# Mutations of a nanobody against the S1 domain of Rrp4

Covering a surface where acidic side chains lie among aliphatic ones poses a chemical problem: a binder must shield hydrocarbon from water without leaving charges or backbone groups unpartnered. The site studied here, a patch of strands and loops on the S1 motif domain of exosome complex component Rrp4 from Methanosarcina mazei, presented that mixture. All structures and binding outcomes were predictions, with no affinity measurements behind them.

Target sequence: NDVVIGVVIVVTPSNWILDIAAPYDGLLHVSEYPRRVESREMPEILDVGDSVILRVRDVDSSMKIELALR

Starting nanobody: QLQLVESGGGLVQAGGSMRLSCAASGSISIYRMGWHRQAPGKQRELVAAIGPYSTYYDDSVKGRFTISRDNTKNTVYLQMNSLKVEDTAVYYCARRDFDSGRFAYWGQGTQVTVSS

This is the structural model for those sequences.
Amino acid sequence: NDVVIGVVIVVTPSNWILDIAAPYDGLLHVSEYPRRVESREMPEILDVGDSVILRVRDVDSSMKIELALR
Amino acid sequence: QLQLVESGGGLVQAGGSMRLSCAASGSISIYRMGWHRQAPGKQRELVAAIGPYSTYYDDSVKGRFTISRDNTKNTVYLQMNSLKVEDTAVYYCARRDFDSGRFAYWGQGTQVTVSS
Repeated sequence: NDVVIGVVIVVTPSNWILDIAAPYDGLLHVSEYPRRVESREMPEILDVGDSVILRVRDVDSSMKIELALR
Repeated sequence: QLQLVESGGGLVQAGGSMRLSCAASGSISIYRMGWHRQAPGKQRELVAAIGPYSTYYDDSVKGRFTISRDNTKNTVYLQMNSLKVEDTAVYYCARRDFDSGRFAYWGQGTQVTVSS
């Protein structure tokens, strides 16, 4: 629903983890990207320090914020 | 392993100010750090959080509390202004764990008591 600005802080095999102005870190799962992405390709798309505009998809009761590109 | 030690709590009159400190035994620079509080009979709640680039405040403290960090001292602060009796609680410092995404490392807490 909401749109946030995030800065990538960690790249894992399946998620970009982002710093956002929220209680918890943001997670952008690789499947949210519009094409298939291999783990080794992930830093080529978004790497640590990159800023990106994202939509909040869900706020998990386990204190995670799932993000989407659209 | 990581140890967090809060200090600075005590008794303060309503309308007053207080600054809490949280000293970490290791680097905090890339982590989200948070201040939580627990009032008697209530669940622990997040008050403020600070990441490498951003801050967050619960609506109940916004405009009155300021979270900050000094990464060279591995220390997080909570400046609390315009204190209310409702702010009375044990305040805890915590660090999030990247693997779980939860606040996983906690301090012992410091008591803040606001008297009318």

Residues were numbered sequentially along each chain, without an antibody numbering scheme. Each mutant was made from and compared with the reference, the best design at that point.

## Ala49 to Phe

Mutating binder Ala49 to Phe in CDR2 was predicted to be severely damaging. Alanine had only grazed target Pro23, and the mutant could not be placed reliably. The ring probably needed more room than this position offered.

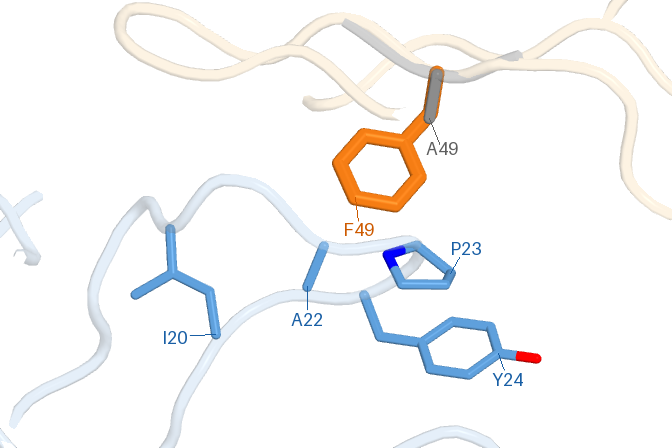
Binder Ala49 (gray) to Phe (orange), laid onto the earlier design's pose, with target Ile20, Ala22, Pro23 and Tyr24 in blue. Dashes in these pictures mark polar contacts in a single prediction; the description keeps to bonds found in a majority of the models.

## Arg32 to Gln and Arg102 to Gly

With binder Arg32 changed to Gln and Arg102 to Gly, computed binding went down. In CDR1, Arg32 had formed salt bridges with target Asp19 and Asp25, hydrogen-bonded to the backbone of Ile20 and Ala22, and rested against Tyr24. In CDR3, Arg102 had merely brushed target Ser62. Losing Arg32 was the likelier cause, but the mutations came together and the resulting pose was uncertain.

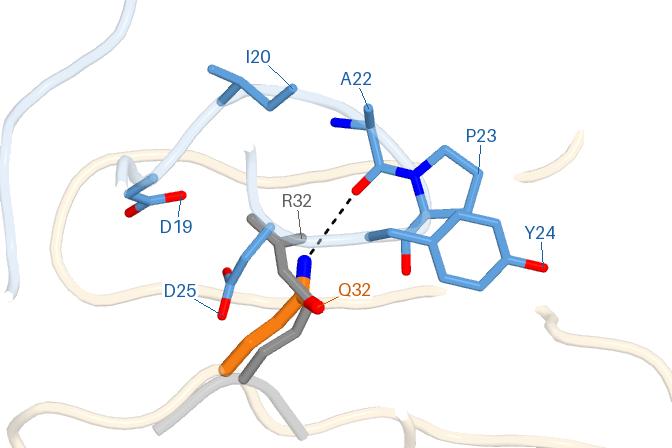
Binder Arg32 to Gln, with target Asp19, Ile20, Ala22, Tyr24 and Asp25.

## Ser100 to Asp

The binder mutation Ser100 to Asp in CDR3 was predicted to weaken binding. Serine had made marginal contact with target Lys64, which a carboxylate might have been expected to attract. No dependable pose emerged, and the contacts did not explain the loss.

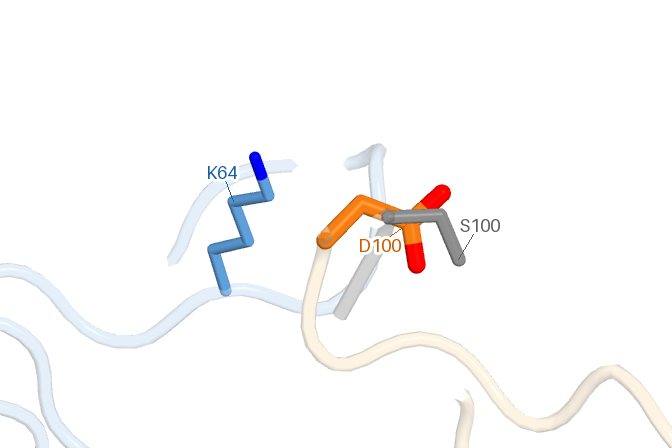
Binder Ser100 to Asp, overlaid on the earlier design's pose beside target Lys64.

## Gly101 to Met

Changing binder Gly101 to Met in CDR3 raised computed binding greatly, and this mutant became the reference. Glycine had scarcely reached target Met63 and Lys64, whereas methionine lay against Asp25, Leu27 and Lys64. Binder Arg32 also gained packing with target Asp25. The flexible, nonpolar side chain presumably covered surface that glycine had left open, including the leucine and the hydrocarbon part of the lysine.

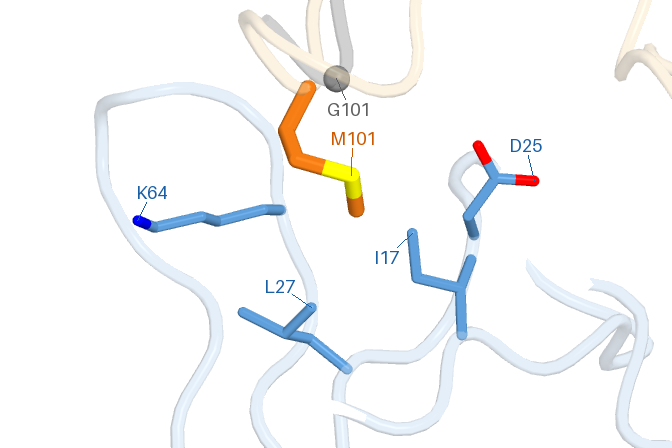
Binder Gly101 to Met, with target Ile17, Asp25, Leu27 and Lys64.

## Arg32 to Glu

The binder mutant Arg32 to Glu was far inferior by the score and had no credible pose. Arginine had paired with target Asp19 and Asp25 and donated hydrogen bonds to the loop backbone between them. Glutamate could do neither, and its negative charge probably repelled the aspartates.

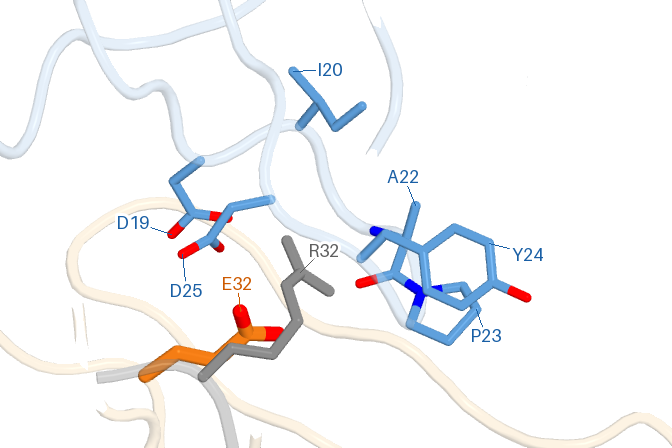
Binder Arg32 to Glu, with target Asp19, Ile20, Ala22, Tyr24 and Asp25.

## Tyr53 to Val

Binder Tyr53 to Val, in CDR2, was predicted to be damaging. The residue's backbone hydrogen bond to target Asp19 survived, but its packing against Val7, Ile9 and Asp19 disappeared. Valine, although hydrophobic, appeared too short to span this strand surface.

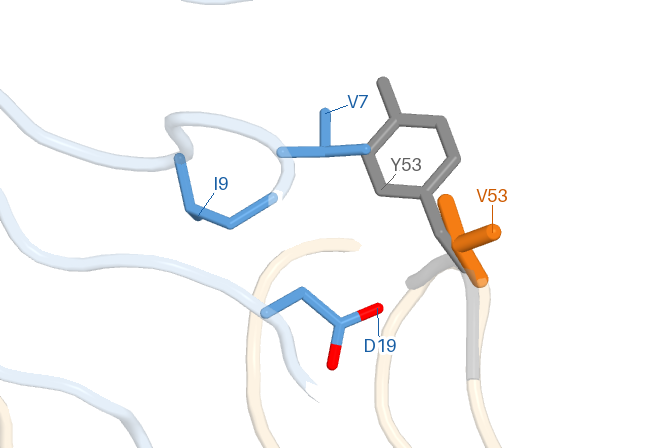
Binder Tyr53 to Val, with target Val7, Ile9 and Asp19.

## Tyr56 to Ile

When binder Tyr56 in CDR2 was mutated to Ile, computed binding fell sharply. Tyrosine had rested on target Ala22 and Pro23, while the mutant's placement was unreliable. Aromatic faces stack well against proline, and a branched aliphatic side chain may have been a poor substitute.

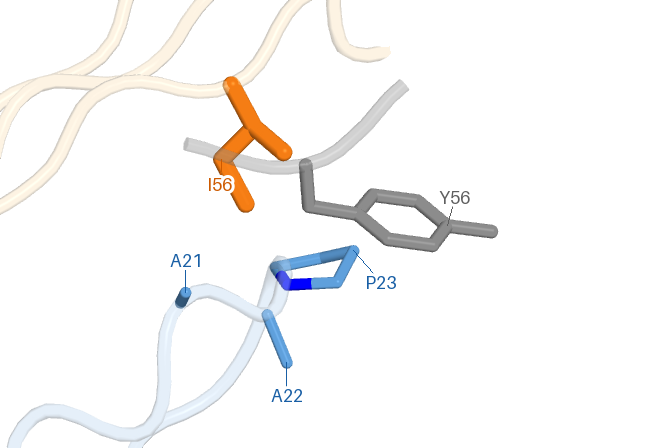
Binder Tyr56 to Ile, with target Ala21, Ala22 and Pro23.

## Phe103 to Leu

The binder mutation Phe103 to Leu in CDR3 was predicted to be tolerated, but was not carried forward. Both side chains contacted target Tyr24, suggesting that a ring was unnecessary. Nearby changes seemed to balance: among them, binder Arg32 lost its salt bridge to target Asp25, while binder Leu46 gained contact with target Tyr24 and binder Arg96 hydrogen-bonded to the target's Ser62 backbone.

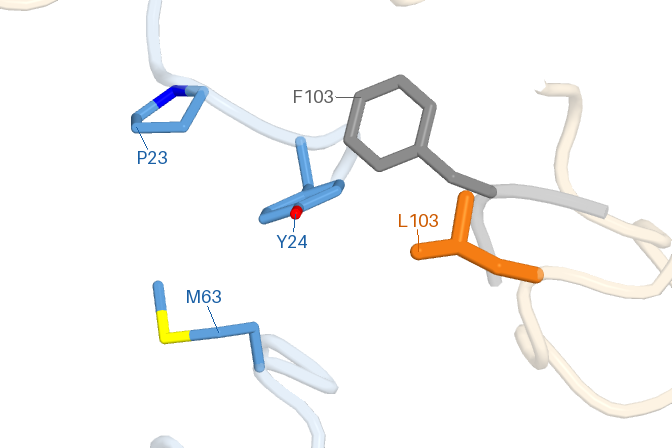
Binder Phe103 to Leu, with target Pro23, Tyr24 and Met63.

## Ala49 to Val

Changing binder Ala49 to Val was predicted to weaken binding. Valine, like alanine, hardly met target Pro23. Binder Arg32 and Phe103 lost their packing against target Tyr24, although Arg32 and binder Ser54 gained other contacts. The added bulk may have disturbed its neighbours, consistent with the larger penalty for phenylalanine.

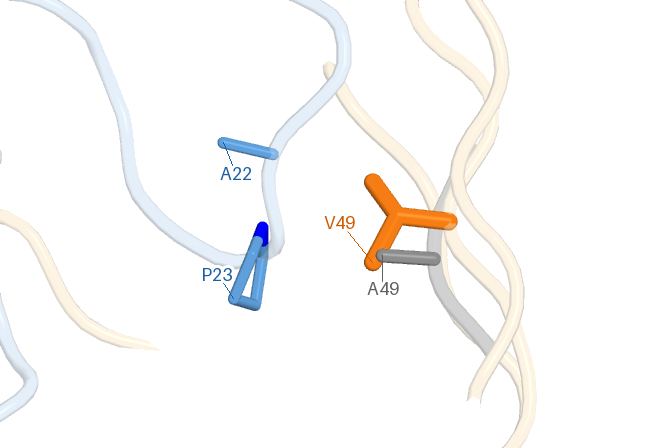
Binder Ala49 to Val, with target Ala22 and Pro23.

## Ser54 to His

Binder Ser54 to His, in CDR2, was predicted to be advantageous and joined Met101 in the reference. Serine's side-chain hydrogen bonds to target Asp19 and the Ile20 backbone were lost, but the binder backbone still bonded to Asp19, and packing spread from Ala21 to include Asp19 and Ile20. The ring's wider coverage apparently outweighed those losses, and also that of the salt bridge from binder Arg32 to target Asp25.

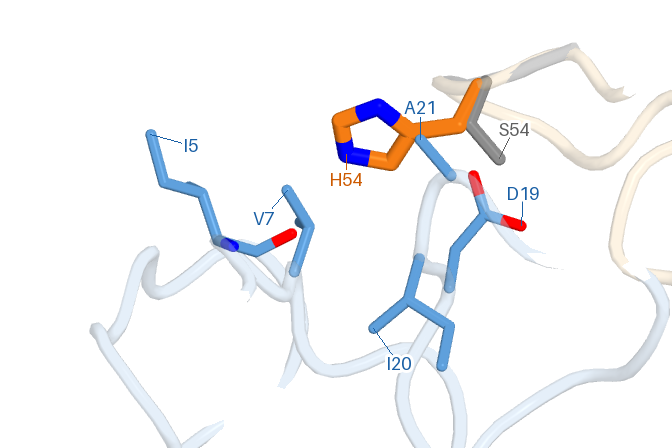
Binder Ser54 to His, with target Ile5, Val7, Asp19, Ile20 and Ala21.

## Phe98 to Met

Mutating binder Phe98 to Met in CDR3 sent computed binding down steeply. Phenylalanine had covered target Ile9, Val10 and Ile17, but methionine reached only Val10. Binder Met101 also lost target Leu27, and the return of the salt bridge from binder Arg32 to target Asp25 did not compensate. A broad, rigid ring seemed to suit this aliphatic patch better than a flexible chain.

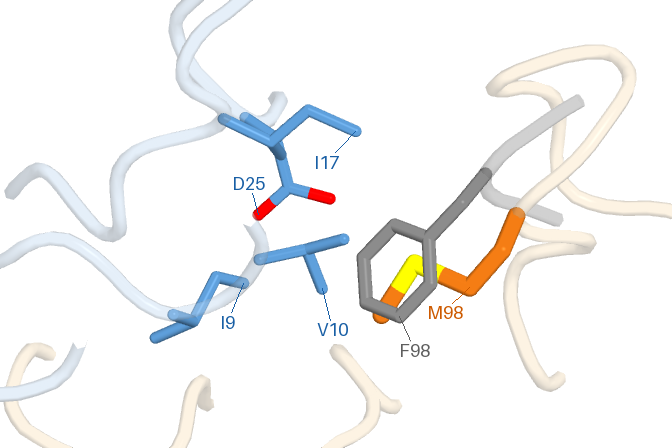
Binder Phe98 to Met, with target Ile9, Val10, Ile17 and Asp25.

## Tyr53 to Asn

The binder mutant Tyr53 to Asn was inferior by the score. Asparagine kept contact with target Val7 and the backbone hydrogen bond to Asp19, but no longer packed against Ile9 or Asp19. As with valine, the smaller side chain probably covered too little of the strands.

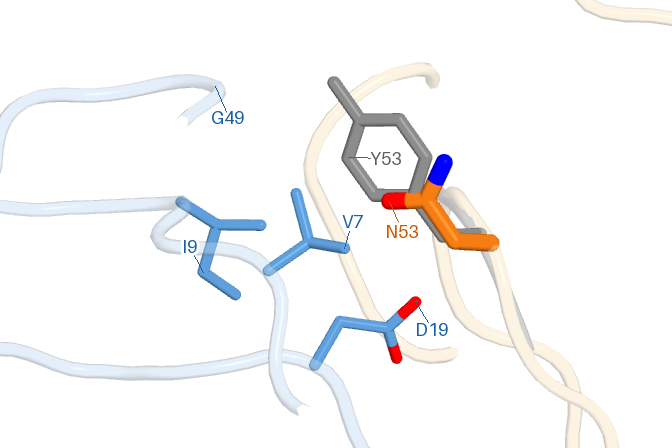
Binder Tyr53 to Asn, with target Val7, Ile9, Asp19 and Gly49.

## His54 to Tyr and Arg102 to Thr

Together, binder His54 to Tyr and Arg102 to Thr were predicted to strengthen binding, and both entered the reference. Tyrosine retained histidine's backbone hydrogen bond to target Asp19 and its packing against Asp19, Ile20 and Ala21. Arginine had leaned on target Ser62, whereas threonine only skimmed Met63. The larger ring may have covered the same residues more fully, but this mutant alone could not assign the gain.

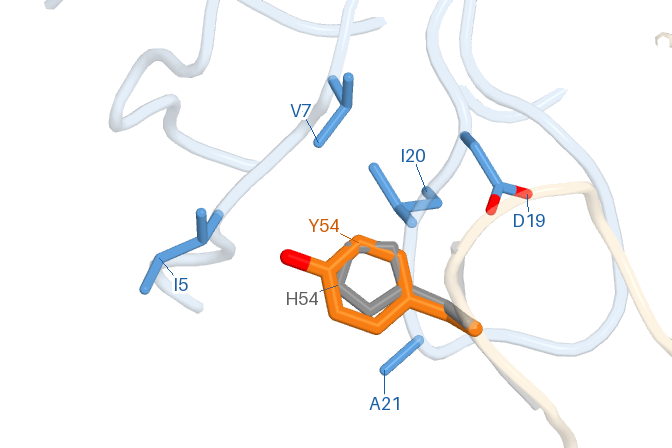
Binder His54 to Tyr, with target Ile5, Val7, Asp19, Ile20 and Ala21.

## Tyr53 to Phe and Phe98 to Val

Combining binder Tyr53 to Phe with Phe98 to Val lowered computed binding. Phe53 reproduced tyrosine's contacts with target Val7, Ile9 and Asp19, while Val98 kept target Val10 but lost Ile17. That pointed to the smaller side chain at position 98, although a cost from removing the tyrosine hydroxyl could not be excluded.

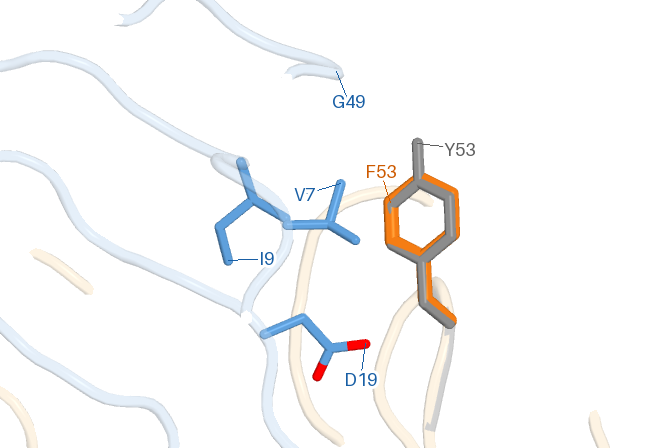
Binder Tyr53 to Phe, with target Val7, Ile9, Asp19 and Gly49.

## Thr102 to Arg

Reverting binder Thr102 to Arg left computed binding essentially unchanged, and the reference kept threonine. Its glancing contact with target Met63 gave way to an arginine with no persistent partner. Because Tyr54 remained, this mutant separated the earlier pair of mutations and indicated that His54 to Tyr had supplied the gain.

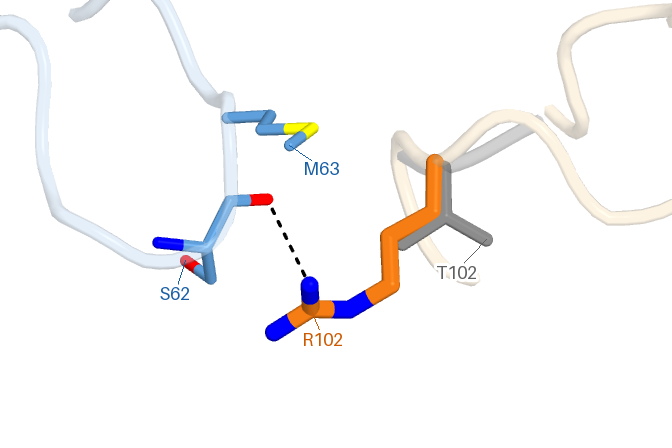
Binder Thr102 to Arg, with target Ser62 and Met63.

## Arg32 to Thr

Binder Arg32 to Thr was predicted to weaken binding greatly, and no trustworthy pose was obtained. Arginine had formed a salt bridge with target Asp19, hydrogen-bonded to the backbone of Ile20, Ala22 and Pro23, and lain against Pro23 and Tyr24. Short, neutral threonine presumably lacked both the reach and the charge for that network.

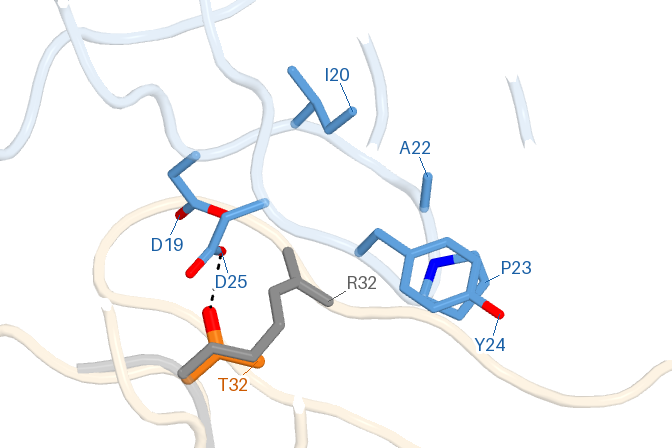
Binder Arg32 to Thr, with target Asp19, Ile20, Ala22, Pro23 and Tyr24.

## Tyr54 to Asn

On mutation of binder Tyr54 to Asn, computed binding went down. Asparagine still contacted target Asp19, Ile20 and Ala21, and added hydrogen bonds to the side chain and backbone of Asp19. Binder Arg32 regained its salt bridge to target Asp25 but lost its bond to the Pro23 backbone, and binder Arg96 lost packing with target Asp25. As with serine, extra hydrogen bonds seemed worth less here than a ring.

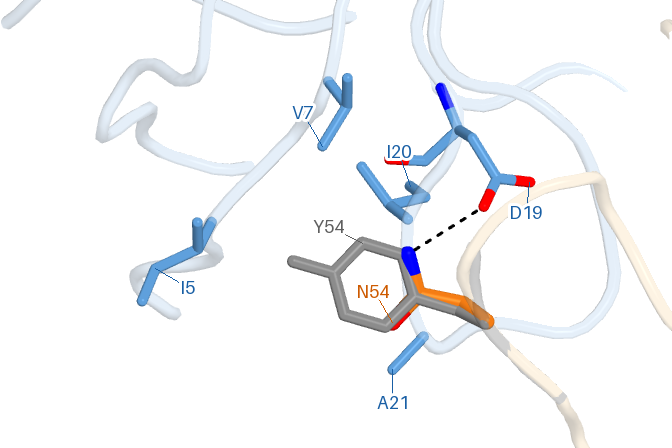
Binder Tyr54 to Asn, with target Ile5, Val7, Asp19, Ile20 and Ala21.

## The final design and the preferences of the site

The best design carried Ser54 to Tyr, Gly101 to Met and Arg102 to Thr. It was far superior to the starting nanobody by the score, and its interface was predicted with confidence.

Final nanobody: QLQLVESGGGLVQAGGSMRLSCAASGSISIYRMGWHRQAPGKQRELVAAIGPYYTYYDDSVKGRFTISRDNTKNTVYLQMNSLKVEDTAVYYCARRDFDSMTFAYWGQGTQVTVSS

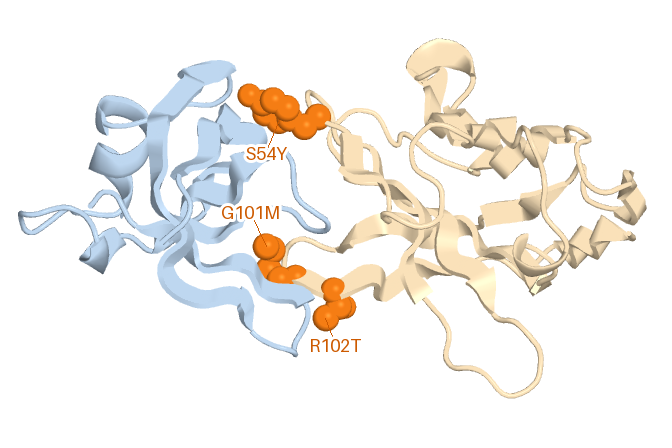
The whole final complex, with the target pale blue, the binder pale orange and the side chains that differ from the start as orange spheres.

The predictions favored a positive charge surrounded by broad packing surfaces. Binder Arg32 supplied that charge, engaging target Asp19 and the adjoining loop backbone, and every mutant lacking it fared worse. Binder Arg96 paired with target Asp25, and binder Leu46 and Pro52 added packing, but these positions were never varied.

Aromatic side chains were favored at binder position 53 over target Val7 and Ile9, at 54 along Asp19 to Ala21, at 56 against Ala22 and Pro23, and at 98 over Val10 and Ile17. The best combination had tyrosine at the first three and phenylalanine at the last. At binder position 101, the long, nonpolar methionine was strongly preferred to glycine, and in the final design it reached target Ile17, Asp25, Leu27 and Lys64. Binder position 102 accepted threonine or arginine, and 103 accepted phenylalanine or leucine.

The predictions argued against enlarging binder Ala49, placing aspartate at position 100, removing or reversing the charge at 32, and exchanging the rings at 53, 54, 56 or 98 for smaller or more flexible side chains, even where the exchange added hydrogen bonds.